# Substitutions in an antibody Fv against a bacterial monooxygenase

The target was an antibiotic biosynthesis monooxygenase from an Actinomycetes bacterium, possibly a single domain of it. The site was a largely helical surface with an adjoining loop and strand.

Target sequence: MIVISGRMRFDPAHRDHALAEIAPVVAATATEEGNVHYRYYADLEDPNVLLLFEEWRDDEALQAHFAQPYVLSFLEQLPTLGMVEASVHRYDVSTKSLMG

Starting Fv: VH: QVQLQQSGPGLVKPSGTLSLTCAVSGASVSWFSYWSWVRQSPGRGLEWIGGIGFFGMTNYSPSLKSRVTMSVDQPKNQFSLHLTSVTAADTAVYYCARLGARSSYWGQGTLVTVSS VL: DIQLTQSPSSLSVSVGDRVTITCRASQAIGNQLAWYQQKPGKAPKLLLYAASNLQSGVPSRFSGSGSGTDFTLTISSLQPEDFATYYCQHFSLEIFFGGGTKVEIK

Computed backbone of the complex, before any changes:
């Protein structure tokens, strides 16, 4: 299983536009066969910071996601949507266990 | 304005390594842009060599991937191409480019000749 | 792996002619096809993206159509500045160019 953890800061003037562009990407990603989880969350202390948490069945599923036209178009647009800071990490997960 | 400026030697000996660098201004070399190298020779037209950028992922042309590496130097805001074991068939004009679904920005081009 | 086959490889045409260039993908690519123009000694210039959308500043005599595997670039009335080589291009994780179509004046 693959986990993607992202933290992105948006300039306040563009935040609402960025959210509008993010919404259809989240909806479309949820229909992908290999997607286990894909959601954006707002930081509790800074609403201009968004956290992205993704779970993918395997590397093939993640590669199929990056090949989607709506993903490629969205990634190309991100700098023009006011994204001023980003860090994204990939985790190769051997075990996922429920704790609660 | 995004601008791409290429540098590197225009002459490489057979069996050597072709090395080119692209300096970017007007934008940061970031994970959300796709930074590519493309070459062109009279007999081959435009040939995409490879790209780097989407979350640091590298993708190379299947025909070249055994001989190609690409890298990013974020402090210098540059990305580079290395093509090993070159032959006369690798003689071409080499372009760096920021290629996207809806836009493209290109360097000035560098003629690289593979000759003794 | 996607192969793009352009036809024809070259055209000899007169100013005012309607020019049609085709590009066929080896598998369905939706509308993820772009058209580039390249003049001698210059880098390629993006003309159309997503099969049919004109880039800003591109004259309206250029148009594109198609989806799936078959795509067409049309120049409705060729102008002297339209002498160039035209390439189709598919943008995904890997990028593929067609073999090119050289448009020459008769």
């Amino acid at each position: 299983m693959i986990v993607i953890s992202g933290r992105m800061r948006f300039d306040p003037a563009h935040r609402d536009h960025a959210l509008a562009e993010i919404a259809p990407v989240v909806a479309a990603t949820a229909t992908e066969e290999g997607n286990v989880h894909y959601r954006y969350y707002a930081d509790l202390e800074d609403p201009n910071v968004l956290l992205l948490f993704e779970e993918w069945r395997d590397d093939e599923a993640l590669q199929a996601h990056f090949a989607q036209p709506y993903v490629l178009s969205f990634l190309e647009q991100l700098p023009t949507l006011g994204m001023v800071e980003a860090s994204v990490h990939r985790y190769d997960v051997s075990t996922k266990s429920l704790m609660g | 304005q995004v601008q791409l400026q290429q540098s590197g030697p225009g002459l490489v000996k057979p069996s050597g390594t072709l090395s080119l660098t692209c300096a970017v201004s007007g934008a940061s070399v970031s994970w959300f842009s796709y930074w590519s190298w493309v070459r062109q020779s009279p007999g081959r037209g435009l040939e995409w060599i490879g790209g780097i950028g989407f979350f640091g992922m590298t993708n190379y042309s299947p025909s070249l991937k055994s001989r190609v590496t690409m890298s990013v130097d974020q402090p210098k805001n540059q990305f580079s191409l290395h093509l090993t074991s070159v032959t006369a068939a690798d003689t071409a004009v080499y372009y760096c480019a920021r290629l996207g679904a809806r836009s493209s920005y290109w360097g000035q081009g560098t003629l690289v000749t593979v000759s003794s | 792996d996607i192969q793009l086959t352009q036809s024809p490889s070259s055209l000899s045409v007169s100013v005012g002619d309607r020019v049609t260039i085709t590009c066929r993908a080896s598998q369905a690519i939706g509308n993820q096809l772009a058209w580039y123009q390249q003049k001698p000694g210059k880098a390629p210039k993006l003309l159309l993206y997503a099969a049919s959308n004109l880039q800003s500043g591109v004259p309206s005599r250029f148009s594109g159509s198609g989806s799936g595997t078959d795509f067409t670039l049309t120049i409705s009335s060729l102008q002297p500045e339209d002498f160039a080589t035209y390439y189709c291009q598919h943008f995904s994780l890997e990028i593929f160019f067609g073999g090119g179509t050289k448009v020459e004046i008769k």

Every statement about binding here rests on computed structures and their computed evaluation, with nothing measured. The prefixes H: and L: mark the antibody's heavy and light chains, and unprefixed residues belong to the target. Numbering runs sequentially along each chain, without an antibody numbering scheme.

## 1. H:Trp31Leu + L:Ser92Glu

Predicted binding was weaker than for the starting Fv. H:Trp31 had rested against Val88, while L:Ser92 had only grazed Ala67 and Leu72. The variant could not be placed reliably, so its contacts were unknown. Introducing a charge beside those nonpolar residues may have been costly.

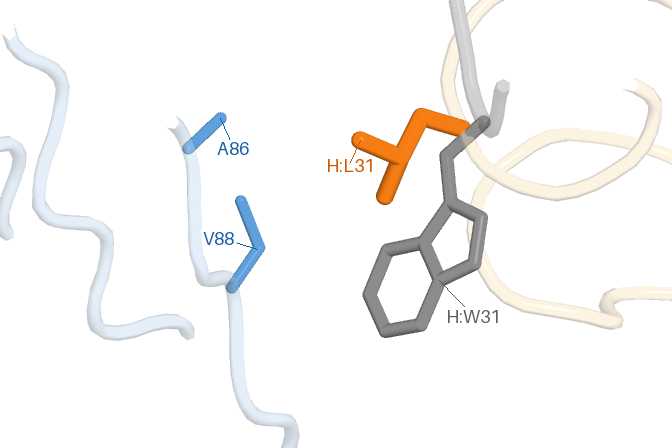
H:Trp31Leu is shown near Ala86 and Val88, with the old side chain gray, the new one orange and target residues blue. Here and below, any dashes link polar atoms that lie close in one sampled model; the text counts only contacts that most of the models share.

## 2. H:Phe54Pro + H:Gly100Asn

By the model, this design was less likely to bind than the start. H:Phe54 had packed against Leu72 and Leu75, and H:Gly100 had brushed Glu76. No dependable binding geometry emerged. Proline removes the aromatic ring and constrains the backbone, either of which could have disturbed CDR-H2.

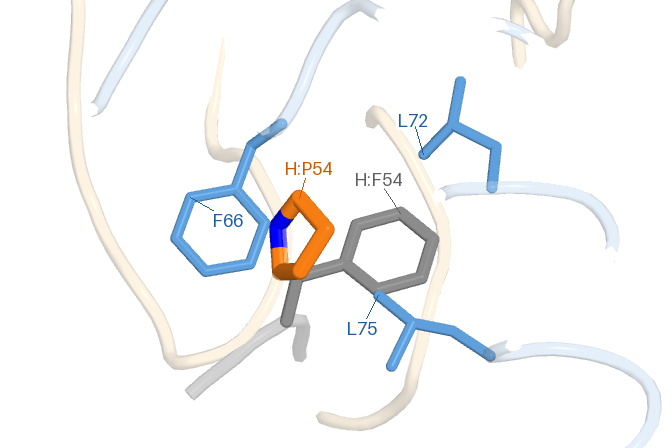
H:Phe54Pro is shown with Phe66, Leu72 and Leu75.

## 3. H:Trp31Phe + H:Phe32Trp + H:Arg102Asn

Predicted affinity decreased. H:Phe32 had occupied a hydrophobic patch formed by Leu75, Leu78, Met83 and Ala86, with H:Trp31 against Val88. H:Arg102 had hydrogen-bonded to Ser73 and, through its backbone, to Glu76. Tryptophan may have crowded the patch, but the variant's position was too uncertain to tell.

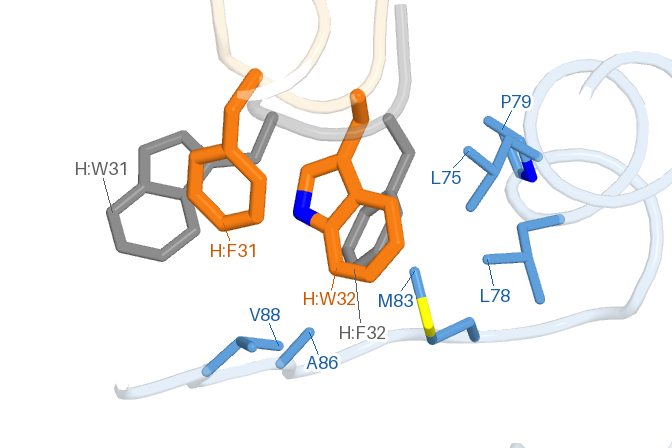
H:Phe32Trp and H:Trp31Phe appear beside Leu75, Leu78, Met83 and Val88.

## 4. H:Gly100Ala + H:Arg102Asn + L:Leu93Phe

This combination also had weaker predicted binding than the start. It altered two CDR-H3 residues next to Glu76 and enlarged L:Leu93, which had lain against Phe66 and Ala67. With no trustworthy model of the complex, the loss could not be traced to any one substitution.

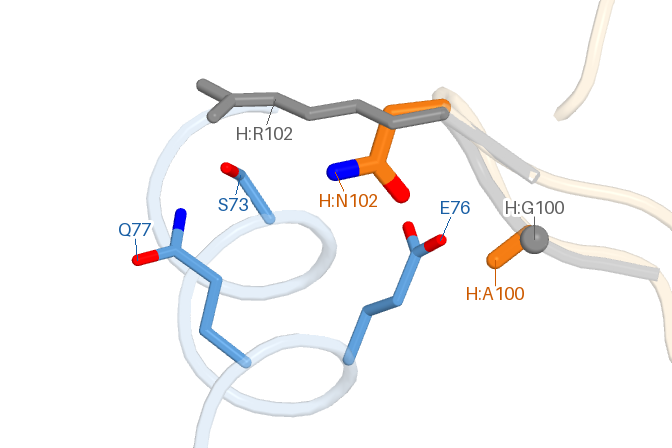
H:Arg102Asn and H:Gly100Ala are overlaid on the earlier design's pose near Ser73, Glu76 and Gln77.

## 5. H:Phe32Met + H:Asn59Tyr + L:Ser92Thr

Predicted affinity increased, making this the best design so far. H:Asn59 had made no lasting contact, whereas the longer tyrosine hydrogen-bonded to Gln63. H:Met32 touched the hydrophobic patch more lightly than phenylalanine had, and L:Thr92 still only skimmed Ala67 and Leu72. The new hydrogen bond was a plausible source of the gain, though all three substitutions went forward together.

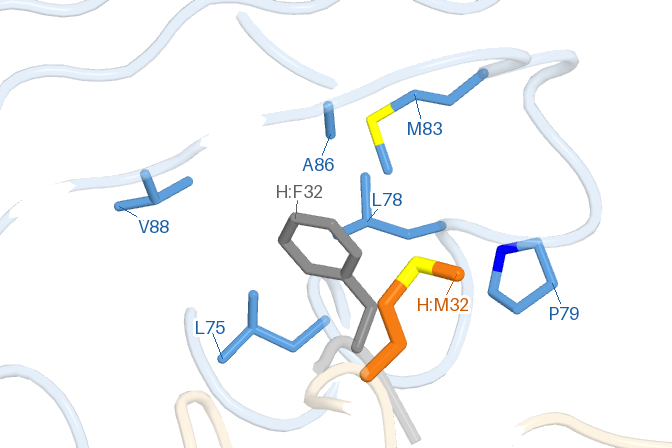
H:Phe32Met is shown with Leu75, Leu78, Met83 and neighboring residues.

## 6. H:Phe54Ile + H:Ser103Ile

The model rated this pair less likely to bind than design 5. H:Ile54 kept Leu75 but exchanged Leu72 for Phe66. H:Ile103 retained the backbone hydrogen bond to Glu76 and packed against it, but lost serine's side-chain bond. A carboxylate is probably better served by a hydroxyl than by a hydrocarbon.

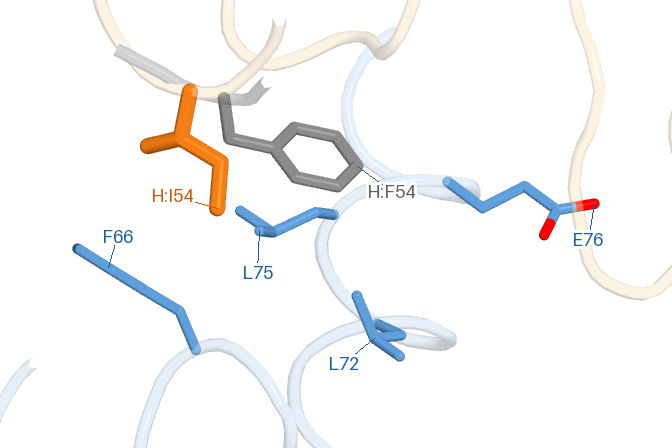
H:Phe54Ile appears with Phe66, Leu72, Leu75 and Glu76.

## 7. H:Phe54Tyr + H:Arg102Ser

Predicted binding was stronger, and this replaced design 5 as the best design so far. H:Tyr54 preserved the ring's packing on Leu72 and Leu75. H:Ser102 gave up arginine's bond to Ser73 but held Glu76 through both backbone and side chain, while L:Thr92 settled against Ala67. Adding a second serine beside the carboxylate may have helped anchor CDR-H3.

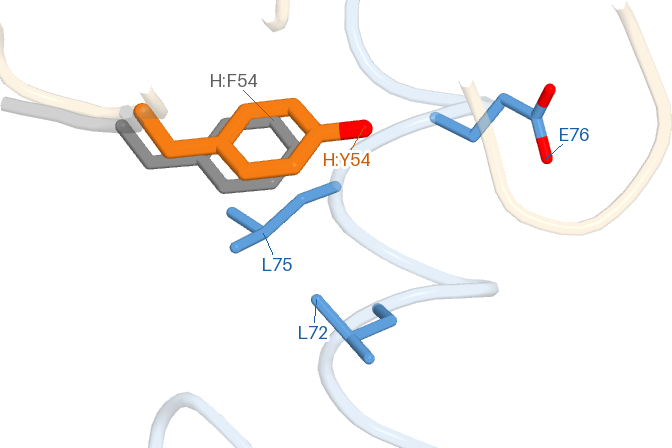
H:Phe54Tyr is shown beside Leu72, Leu75 and Glu76.

## 8. H:Trp31Phe + H:Ala101Tyr + L:Gln32Asn

These substitutions increased predicted affinity over design 7 and were kept. H:Tyr101 traded alanine's backbone bond to Glu76 for packing on Pro69, Leu72 and Ser73. The shorter L:Asn32 left Pro69 and only brushed Ala67 and Leu72.

H:Trp31, which by then lay on Leu78, Met83 and Ala86, became a phenylalanine with no persistent contact. H:Phe55 moved from Phe66 and Leu75 onto those same residues, and L:Leu93 lost touch with Gln63. In both places, a smaller side chain seemed to have made room for another residue's ring.

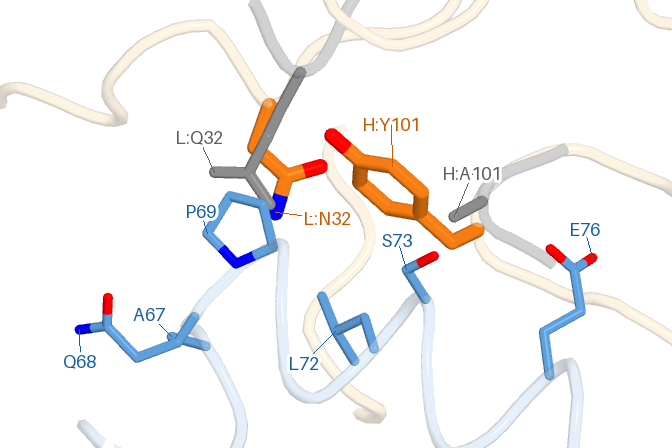
H:Ala101Tyr and L:Gln32Asn appear near Ala67, Pro69, Leu72 and Ser73.

## 9. H:Met32Phe + H:Tyr101Ile

Compared with design 8, predicted binding was weaker. H:Met32 had contacted Pro79 and Met83. The restored phenylalanine covered Leu78, Met83 and Ala86, while H:Phe55 left them and returned to Phe66, suggesting that the rings competed for this patch. H:Ile101 kept Pro69 and Leu72 and regained the backbone bond to Glu76, but lost Ser73.

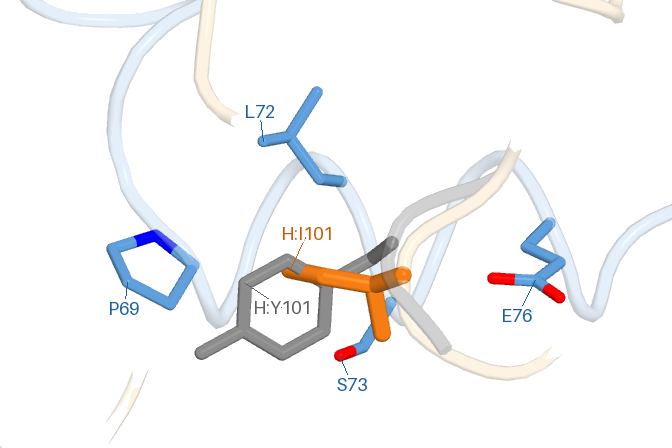
H:Tyr101Ile is shown with Pro69, Leu72, Ser73 and Glu76.

## 10. H:Ser102Arg + L:Leu93Ile

Predicted affinity fell sharply from that of design 8. Despite its positive charge, H:Arg102 bonded to Glu76 only through its backbone, and it leaned on Gln77. L:Ile93 kept Phe66 but lost leucine's contact with Leu72. H:Phe55 again left Leu78, Met83 and Ala86, this time for Leu75, so the disturbance apparently spread across the interface.

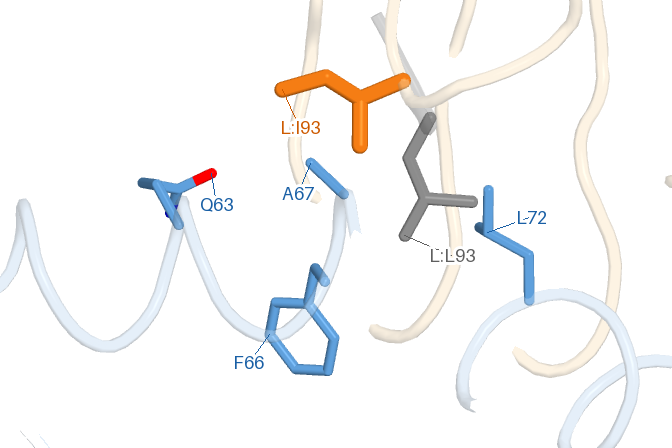
L:Leu93Ile appears beside Gln63, Phe66, Ala67 and Leu72.

## 11. H:Gly100Ala + L:Ile95Thr

By the model, this design was more likely to bind than design 8, and it became the best design so far. Alanine's methyl group turned glycine's glancing contact with Glu76 into packing. Neither L:Ile95 nor L:Thr95 engaged the target steadily, so contacts could not explain any contribution there. H:Gly100Ala had also appeared in the unfavorable design 4, suggesting that its surroundings mattered.

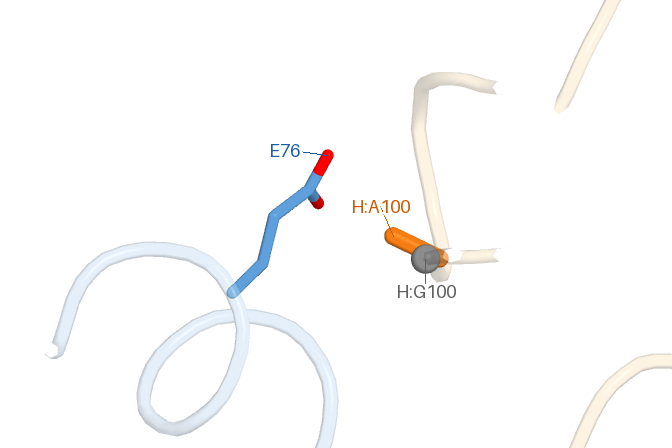
H:Gly100Ala is shown next to Glu76.

## 12. H:Phe55Ser + H:Tyr59Asn

Predicted binding was far weaker than for design 11. H:Phe55 had covered Leu78, Met83, Ala86 and Val88, and H:Tyr59 had both packed against and hydrogen-bonded to Gln63. No reliable placement was found for the variant. The small polar replacements probably could neither cover the patch nor reach Gln63.

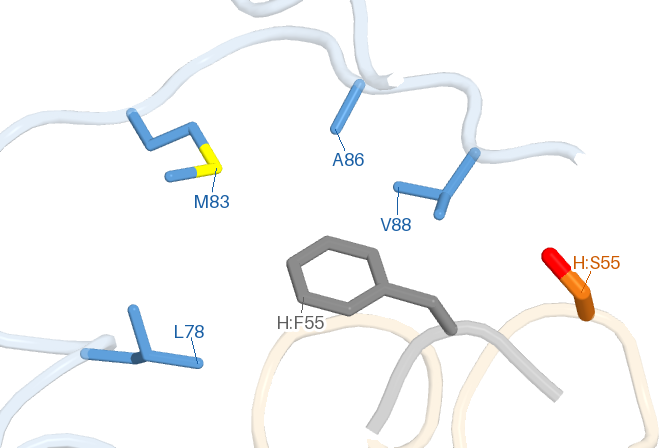
H:Phe55Ser is overlaid on the earlier design's pose with Leu78, Met83, Ala86 and Val88.

## 13. H:Met32Phe + H:Tyr101Ile + L:Thr92Asn

The model made this design much less likely to bind than design 11. H:Phe32 extended beyond methionine's Leu78 and Met83 to Ala86 and Val88, but H:Tyr54 lost Leu78 and H:Phe55 lost Ala86. H:Ile101 kept Leu72 without Pro69, and L:Asn92 preserved the Ala67 contact. As in design 9, better packing at H:32 seemed to come at its neighbors' expense.

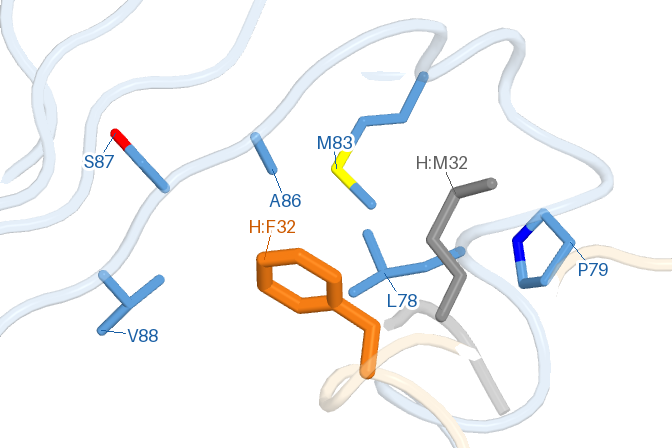
H:Met32Phe appears with Leu78, Met83, Ala86 and Val88.

## 14. H:Tyr54Ile + H:Ser102Asn + L:Asn32Val

A large decrease in predicted affinity followed, again relative to design 11. H:Tyr54 had packed on Leu75 and Leu78 and hydrogen-bonded to the Leu75 backbone, a bond that isoleucine's side chain cannot make. H:Ser102 had gripped Glu76, while L:Asn32 had been peripheral. The variant's geometry was unresolved, leaving the cause uncertain.

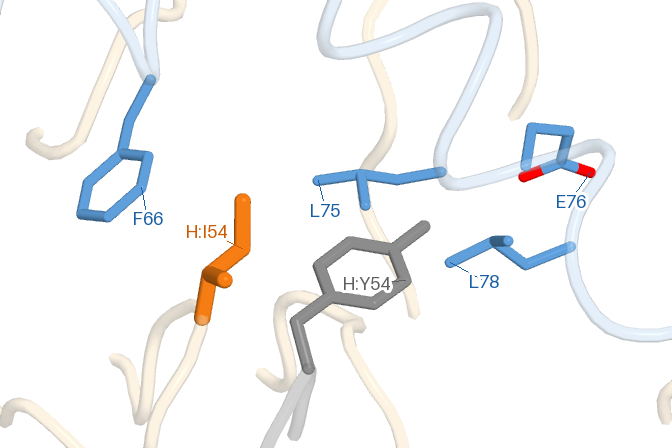
H:Tyr54Ile is shown with Phe66, Leu75, Glu76 and Leu78.

## 15. H:Tyr59His + H:Tyr101Val

This pair left predicted binding much weaker than in design 11. H:His59 lost the hydrogen bond to Gln63 and scarcely reached it. H:Val101 kept Leu72 but lost Pro69, and H:Ser103 lost its backbone bond to Glu76. Both replacements were probably too short to do the tyrosines' work.

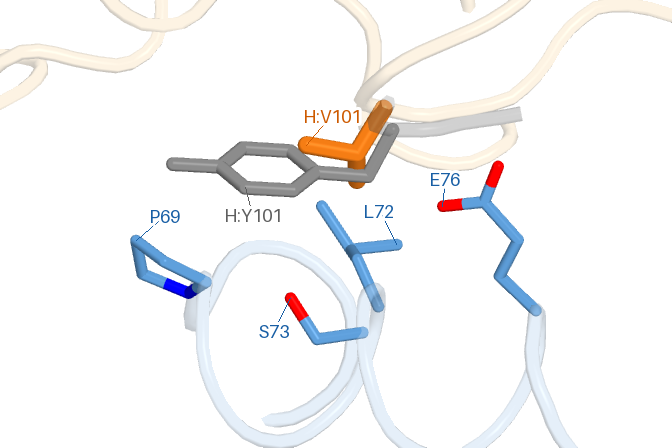
H:Tyr101Val appears beside Pro69, Leu72, Ser73 and Glu76.

## What the predictions favored

Design 11 was the best overall, with a confidently modelled interface and far stronger predicted binding than the start. It combined the substitutions of designs 5, 7, 8 and 11.

Final Fv: VH: QVQLQQSGPGLVKPSGTLSLTCAVSGASVSFMSYWSWVRQSPGRGLEWIGGIGYFGMTYYSPSLKSRVTMSVDQPKNQFSLHLTSVTAADTAVYYCARLAYSSSYWGQGTLVTVSS VL: DIQLTQSPSSLSVSVGDRVTITCRASQAIGNNLAWYQQKPGKAPKLLLYAASNLQSGVPSRFSGSGSGTDFTLTISSLQPEDFATYYCQHFTLETFFGGGTKVEIK

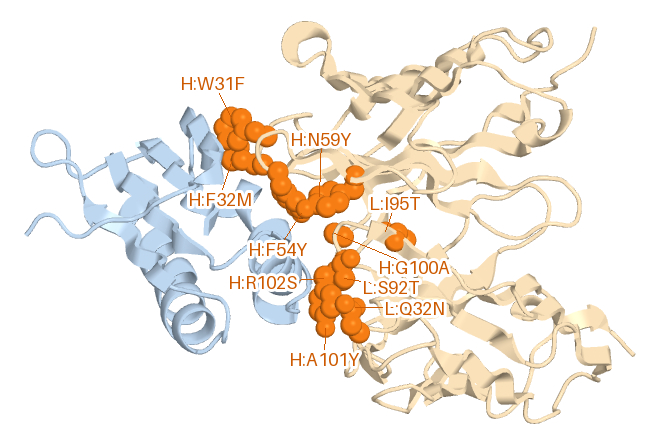
The final complex is shown with the target pale blue, the binder pale orange and side chains that differ from the start as orange spheres.

No substitution was tested alone, so these preferences were inferred from combinations. The predictions favored a single aromatic ring, H:Phe55, across Leu78, Met83, Ala86 and Val88, with flexible H:Met32 beside it. They also favored tyrosine at H:54 for packing and a hydrogen bond at Leu75, at H:59 for reaching Gln63, and at H:101 for covering Pro69 and Leu72.

Around Glu76, the preferred side chains were small: alanine at H:100 for packing, and serines at H:102 and H:103 for hydrogen bonds. H:Met57 and L:Leu93 on Phe66, L:Phe91 on Leu72 and L:Thr92 on Ala67 completed the interface.

The predictions argued against shortening the three tyrosines, making H:55 small and polar, replacing the serines at Glu76 with larger residues, or returning a competing ring to H:32 once H:Phe55 occupied the hydrophobic patch.